Biochemist: The target is a MarR family DNA-binding transcriptional regulator from Eubacteriales, possibly just one domain of it. Its sequence is: MPDISPDDILKMTSVIHRKTQMYLNEETKTLGVTSGQTPFIMIICENGKMVQNQFCEILDMDKSTVAKMMAKLEANGYITRSPNPKDNRSIDVSPTSKSQELYPLLKKIGEEWSLKLTKNLTVSEKTVFVEMLKKVTENAVTM

The starting design, a 63-residue minibinder, is: PISSELIRGFWILMFKIQAETQQIEEDEGKGSEEEKRRRRRRLMRLKIEFVLLLLAMIASSAQ

Modelled complex:
């Protein structure tokens, strides 16, 4: 292999991320959601009813920012909120039918993008990658 | 099929990377140099995690 530097690897990682962000922005725009709203919808539809402050740790956001986003999501019909019956200082967040209908479309966007990124990889190349990862994992386990 | 956990992780990592990038841009010229270096290291770690997650999605499709 000629001259693959660590900087080349990091540069390729950044290109993949930038192109992925551009793709996701375009796809979510056609669905009428922002890319900032999407992870909230994914999380709530996967988990069902959750305590609002759990989003703070999942998304590395402060409480006031999460609360503002939740109010916006509620106003747009994606979630409902109610006081937690076990702790009245906590707020329960639940998905709506609107967010549940959007959820599979958001999943499909992620799946389709991963297929597009990997379309030129052969089954053999994917298999080699898994074999290499297994070997590296084995070395870590036996150290 | 790609698990819903991997797809959710994909969207979460994209969000975290975007949020950290925006924070770095908004804080340009502010804060200590150590805080700036810490945020940039976290951003690079998140990008590496994103690529590893994408590769995990690829590996699960090879099954």
């Amino acid at each position: 292999m000629p001259d693959i530097s660590p900087d080349d690897i990091l540069k390729m990682t950044s290109v993949i991320h930038r192109k992925t962000q551009m793709y996701l922005n375009e796809e979510t725009k056609t669905l009428g959601v922002t890319s900032g709203q999407t992870p909230f919808i994914m999380i709530i539809c996967e988990n069902g009813k959750m305590v609002q402050n759990q989003f703070c740790e999942i998304l590395d956001m402060d409480k006031s920012t999460v609360a503002k986003m939740m109010a916006k999501l509620e106003a747009n019909g994606y979630i409902t909120r109610s006081p937690n019956p076990k702790d009245n200082r906590s707020i329960d967040v639940s998905p709506t039918s609107k967010s549940q209908e959007l959820y599979p479309l958001l999943k499909k966007i992620g799946e389709e993008w991963s297929l597009k990124l990997t379309k030129n990889l052969t089954v053999s190349e994917k298999t080699v990658f898994v074999e290499m990862l297994k070997k590296v994992t084995e070395n870590a386990v036996t150290m | 099929p790609i698990s819903s956990e991997l797809i959710r992780g994909f969207w979460i990592l994209m969000f975290k990377i975007q949020a950290e990038t925006q924070q770095i841009e908004e804080d340009e010229g502010k804060g200590s140099e150590e805080e700036k270096r810490r945020r940039r290291r976290r951003l690079m770690r998140l990008k590496i995690e994103f690529v590893l997650l994408l590769l995990a999605m690829i590996a699960s499709s090879a099954q």

How does it sit?

Structural biologist: All structures and effects here come from computation, not experiment. Two binder helices meet a mostly helical surface. On the first, F10, W11, M14 and F15 lie against target residues including L24, P39, M42 and W113, while R8 pairs with target E46. On the second, F50, L54 and I58 reach target I16, L117 and L121.

Biochemist: Take V to L at position 51 of the binder. Better, worse or a tie?

Structural biologist: Better, as predicted, so it becomes the current lead. On the second helix, V51 rests against target T13, whereas leucine only grazes I9 and T13. Binder S4 gains a hydrogen bond to target K107, but the local contacts don't explain the improvement.

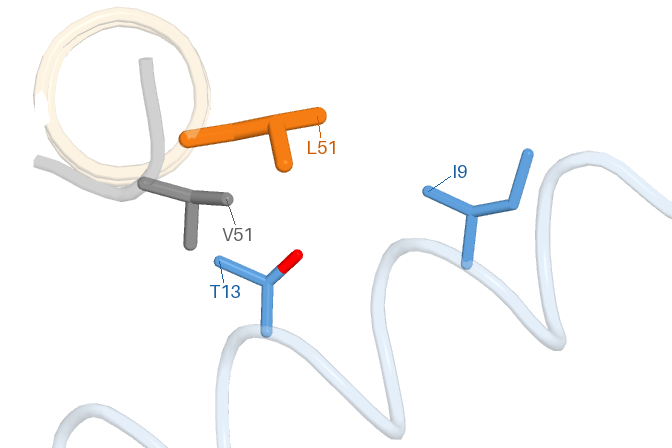
V to L at binder position 51 near target I9 and T13, with the old side chain gray, the new one orange and target residues blue. Throughout, dashed lines are the polar contacts of just the one model drawn; some don't hold up in repeat predictions, and the text doesn't count them.

Biochemist: Does K to N at position 16 outperform the current lead?

Structural biologist: No, it is predicted to underperform. Lysine lies along target L59 and hydrogen-bonds to the target's I58 backbone. Asparagine, probably too short, loses that bond and only brushes L59. Binder K47 also loses its bond to target S14.

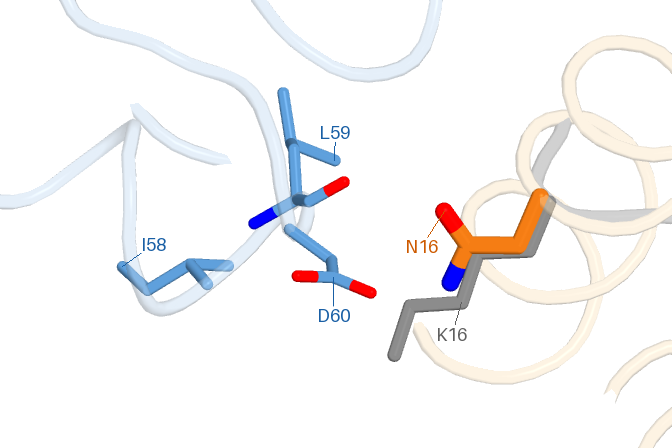
K to N at position 16, with target I58, L59 and D60.

Biochemist: Is I to M at position 58 worth making?

Structural biologist: Probably not; binding is predicted to fall. Isoleucine sits against target L121 and F129. Methionine keeps both and adds T118 and K126, but the bond from binder S4 to target K107 disappears. Touching more residues need not mean fitting better.

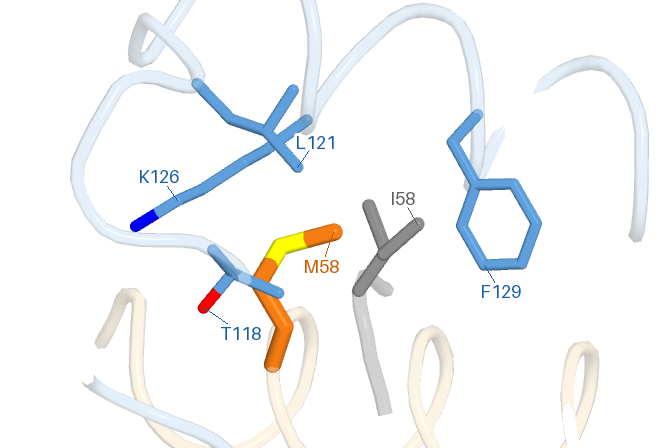
I to M at position 58, with target T118, L121, K126 and F129.

Biochemist: How would you rate M to A at position 44?

Structural biologist: A predicted tie, so the lead stays. Neither side chain makes a lasting target contact in this comparison, which may be why trimming it matters little. The backbone of binder S61 picks up a hydrogen bond to target K126.

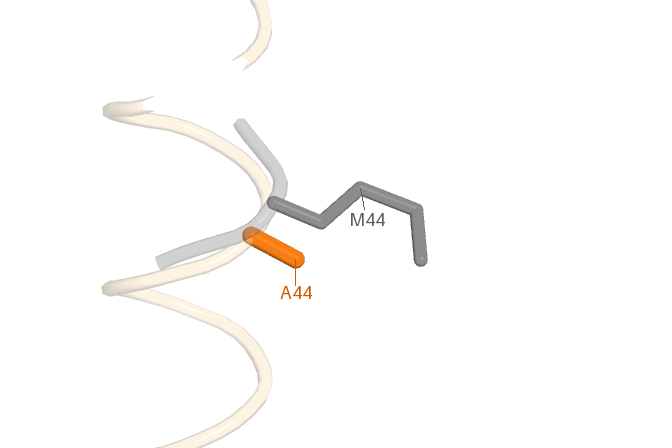
M to A at position 44, with no target residue close enough to draw.

Biochemist: Does I to M at position 7, with A to S at position 62, beat the lead?

Structural biologist: No, modelled binding is weaker. M7 keeps isoleucine's contacts with target K107 and E111 and adds G110, while the more polar S62 lets go of target K126. Binder I2 leaves target E111, and S4 and W11 lose hydrogen bonds. Either swap could be responsible.

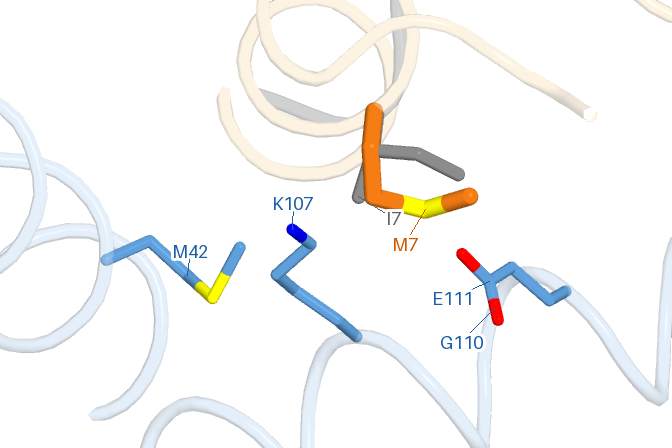
I to M at position 7, with target M42, K107, G110 and E111.

Biochemist: What about S to D at position 4? Worth it?

Structural biologist: Probably, yes. A gain in binding is predicted, and this becomes the current lead. Near the start of the first helix, serine's hydrogen bond to target K107 becomes a salt bridge, so complementary charge is the likely reason. Binder M57 also gains contact with target T118.

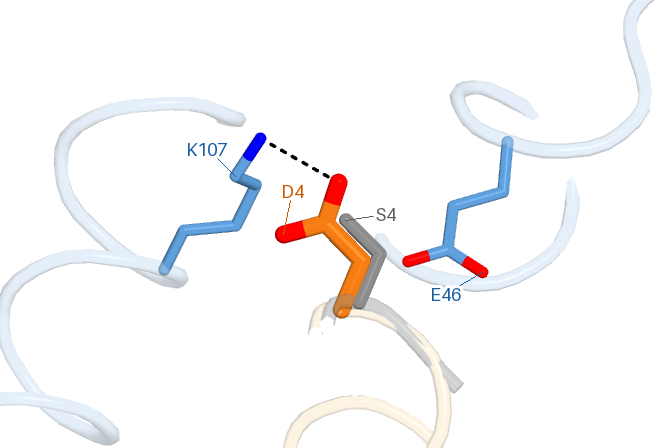
S to D at position 4, with target E46 and K107.

Biochemist: Where does W to L at position 11, plus F to I at position 15, land?

Structural biologist: Far worse, with no reliable binding arrangement predicted. In the lead, W11 nestles among target L24, T28, T38, M42, L106 and I109 and hydrogen-bonds to the L106 backbone. F15 covers target G36, P39, F40, L59 and M61. Smaller aliphatic groups may underfill these sites, though the two effects can't be separated.

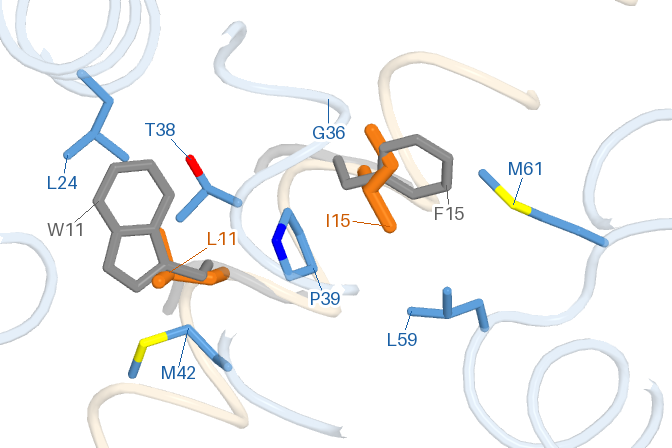
W to L at position 11 and F to I at position 15, with target residues including L24, P39, M42 and L59.

Biochemist: Is P to S at position 1, with S to T at position 61, an improvement?

Structural biologist: No, it is expected to bind less well. Neither residue at position 1 holds on to the target. T61 keeps serine's contact with target K126 and adds a hydrogen bond, while binder M57 loses target T118. These changes don't clearly explain the decline.

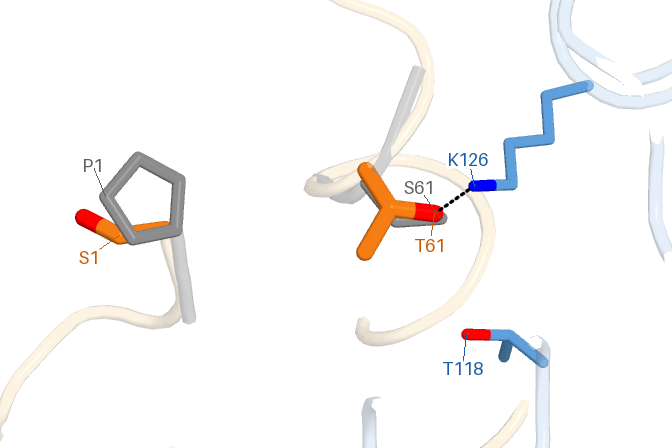
P to S at position 1 and S to T at position 61, with target T118 and K126.

Biochemist: Would you take D to E at position 4 with R to Y at position 8?

Structural biologist: No, predicted binding drops sharply, and the binder can't be placed with confidence. The lead has salt bridges from D4 to target K107 and from R8 to target E46. Glutamate keeps the charge but lengthens the reach, and tyrosine cannot form a salt bridge. Either or both could matter.

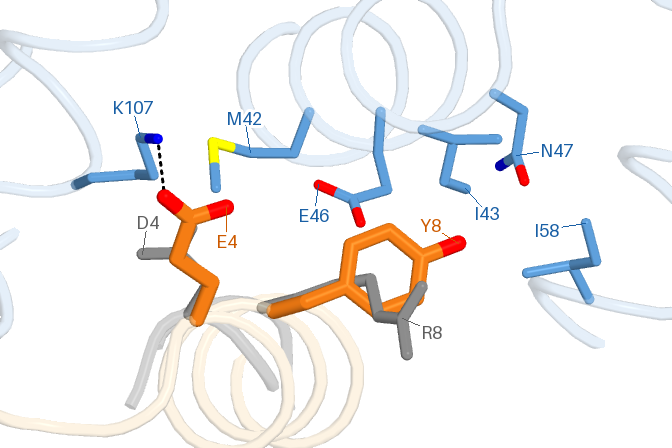
D to E at position 4 and R to Y at position 8, with target residues including E46 and K107.

Biochemist: What's the verdict on I to A at position 17?

Structural biologist: Much worse in the prediction, although both residues touch target H17. Elsewhere, binder I2 loses target E111 and M57 loses L117 and T118, while binder F50 and I58 gain T20 and K126. Isoleucine's bulk may help seat both helices.

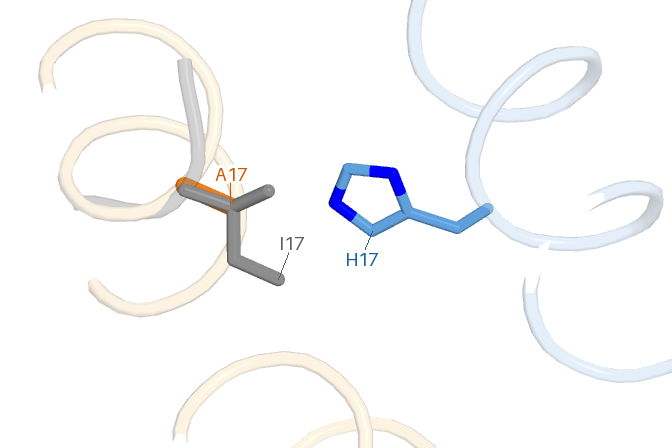
I to A at position 17, with target H17.

Biochemist: Does T to R at position 21 outdo the lead?

Structural biologist: No, predicted performance is on par, and the lead is unchanged. Threonine has no persistent target contact, and arginine just skims target H17, suggesting a position at the interface's edge.

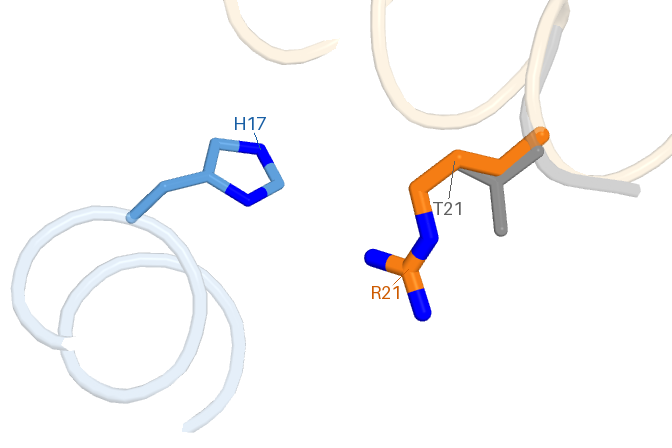
T to R at position 21, with target H17.

Biochemist: Is I to L at position 58 worthwhile?

Structural biologist: Probably not; a large loss of binding is predicted. Like methionine, leucine adds target T118 and K126 to L121 and F129. Meanwhile binder F50, L54 and M57 all lose target W113. Isoleucine's branching close to the backbone may position this helix in a way neither replacement does.

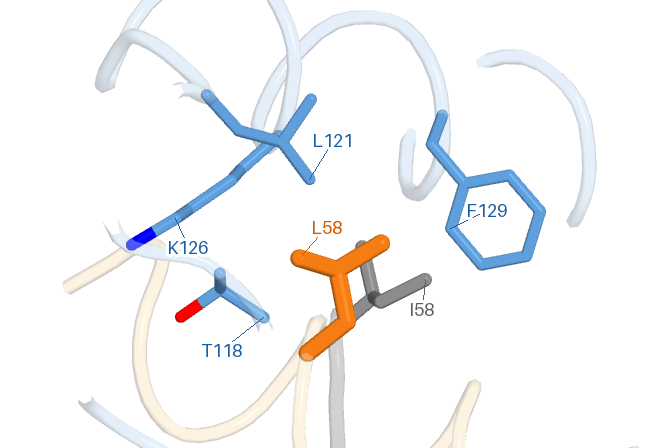
I to L at position 58, with target T118, L121, K126 and F129.

Biochemist: How do you score M to A at position 14 with F to L at position 50?

Structural biologist: Far worse; no dependable complex is predicted. In the lead, M14 spans target H17, T20, Q21 and L24, and F50 meets I16, H17 and W113. Shrinking both plausibly leaves a gap around target H17, but neither swap is isolated.

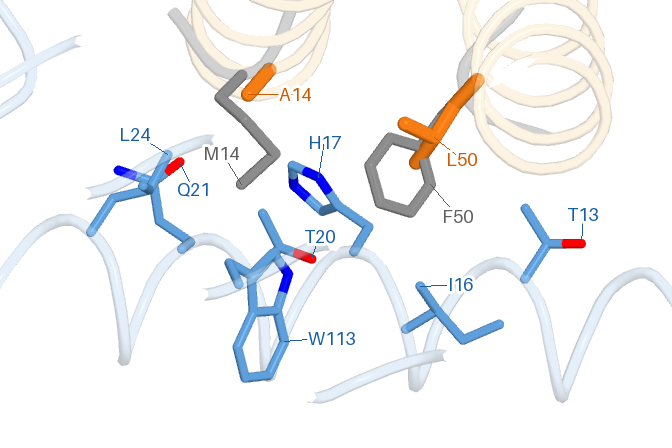
M to A at position 14 and F to L at position 50, with target residues including H17, L24 and W113.

Biochemist: Does F to L at position 10, with I to Y at position 58, come out ahead?

Structural biologist: No, it is predicted to fall far behind, with its placement uncertain. F10 normally contacts target T20, L24, G110 and W113, and leucine offers less surface. Tyrosine might crowd target L121 and F129 where isoleucine fits. Their separate contributions are unknown.

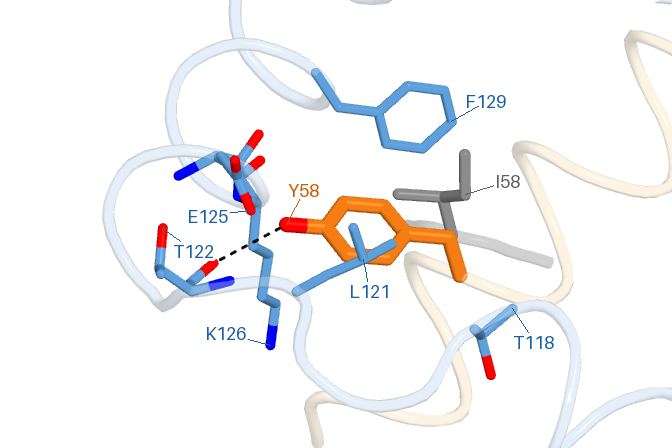
I to Y at position 58, with target residues including L121, K126 and F129.

Biochemist: Would W to V at position 11 pay off?

Structural biologist: Probably not; expected binding falls steeply, and no trustworthy binding mode emerges. Valine likely cannot fill the pocket lined by target L24, T38 and M42, and its side chain cannot hydrogen-bond to the L106 backbone. Here a single swap is enough.

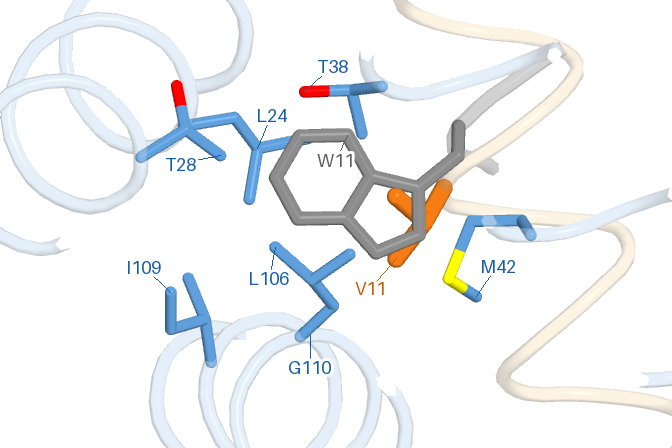
W to V at position 11, with target residues including L24, T38, M42 and L106.

Biochemist: Better, worse or level for D to Y at position 4 with K to W at position 16?

Structural biologist: Much worse by prediction, with no convincing placement. Tyrosine removes the charge facing target K107. Tryptophan puts a bulky ring where lysine runs along target L59 to the I58 backbone. Both changes could plausibly hurt.

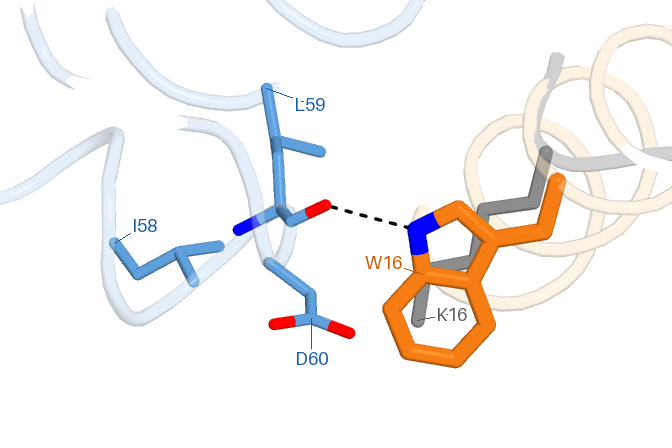
K to W at position 16, with target I58, L59 and D60.

Biochemist: Does F to V at position 15, with M to Y at position 57, surpass the lead?

Structural biologist: No, it is predicted to do far worse, and its position on the target is unresolved. Valine may cover too little of the patch around target P39 and F40. Tyrosine may fit poorly where flexible M57 lies across target W113, S114, L117 and T118. Neither can be singled out.

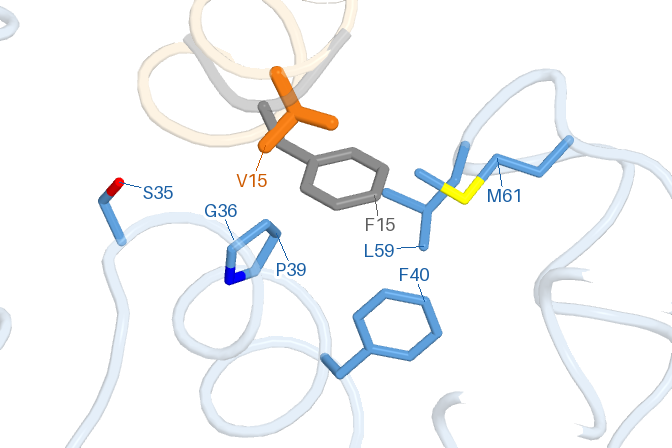
F to V at position 15, with target residues including P39, F40, L59 and M61.

Biochemist: Is there a case for S to R at position 61?

Structural biologist: Probably not; weaker binding is predicted. Arginine keeps serine's contact with target K126 and adds L115. Positive charge beside that lysine may offset the added contact.

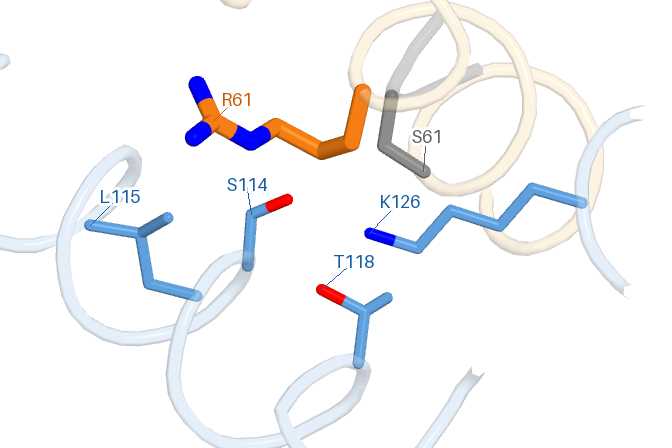
S to R at position 61, with target S114, L115, T118 and K126.

Biochemist: And how would you rate W to Y at position 11 with T to R at position 21?

Structural biologist: Better in the prediction, making it the current lead. Tyrosine keeps target L24, T38, M42 and L106 and the backbone hydrogen bond, but gives up T28 and I109. R21 sits near the like charge of target R18, and binder I7 and M57 lose E111 and T118. Since R21 alone tied, tyrosine is the likelier source of the gain, though the contacts don't show why.

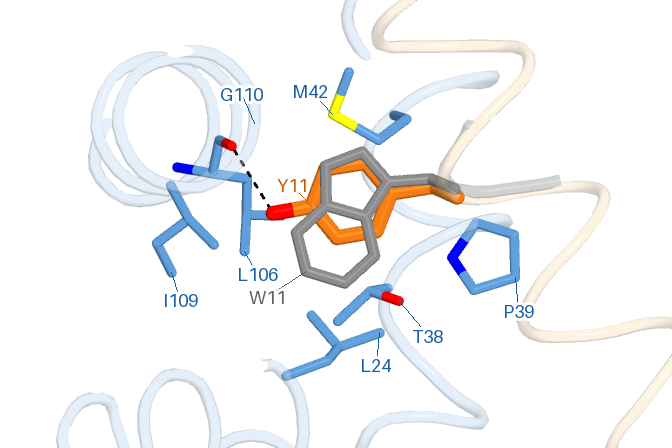
W to Y at position 11, with target residues including L24, T38, M42 and L106.

Biochemist: Which design is best overall?

Structural biologist: That one, which carries D4, Y11, R21 and L51. It has a confidently modelled interface and is predicted to bind far better than the start. Its sequence is: PISDELIRGFYILMFKIQAERQQIEEDEGKGSEEEKRRRRRRLMRLKIEFLLLLLAMIASSAQ

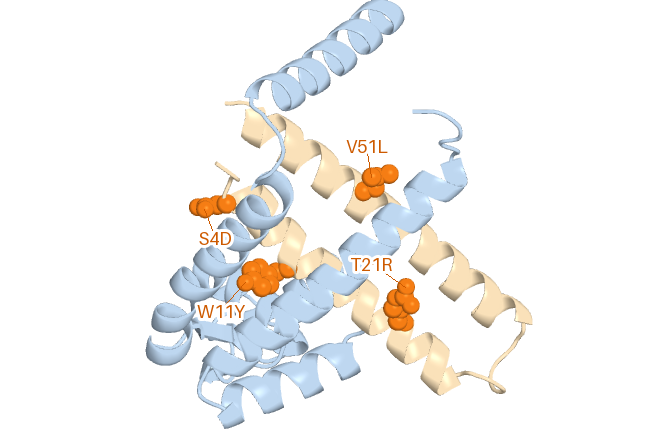
The final complex, with the target pale blue, the binder pale orange and side chains that differ from the start as orange spheres.

Biochemist: So what does this target want from a binder?

Structural biologist: The predictions favor a hydrophobic core with charged partners at its edge. Binder position 11 suits an aromatic residue able to hydrogen-bond to the target's L106 backbone, with tyrosine in the best design. They also favor aspartate at 4 facing target K107, lysine at 16, leucine at 51, and isoleucine at 17 and 58. Keeping R8, F10, M14, F15, F50 and M57 looks prudent, though that evidence comes only from paired swaps. Positions 21 and 44 appear tolerant. The predictions argue against small side chains at 11 or 17, even similar-sized replacements at 58, and arginine at 61 beside target K126.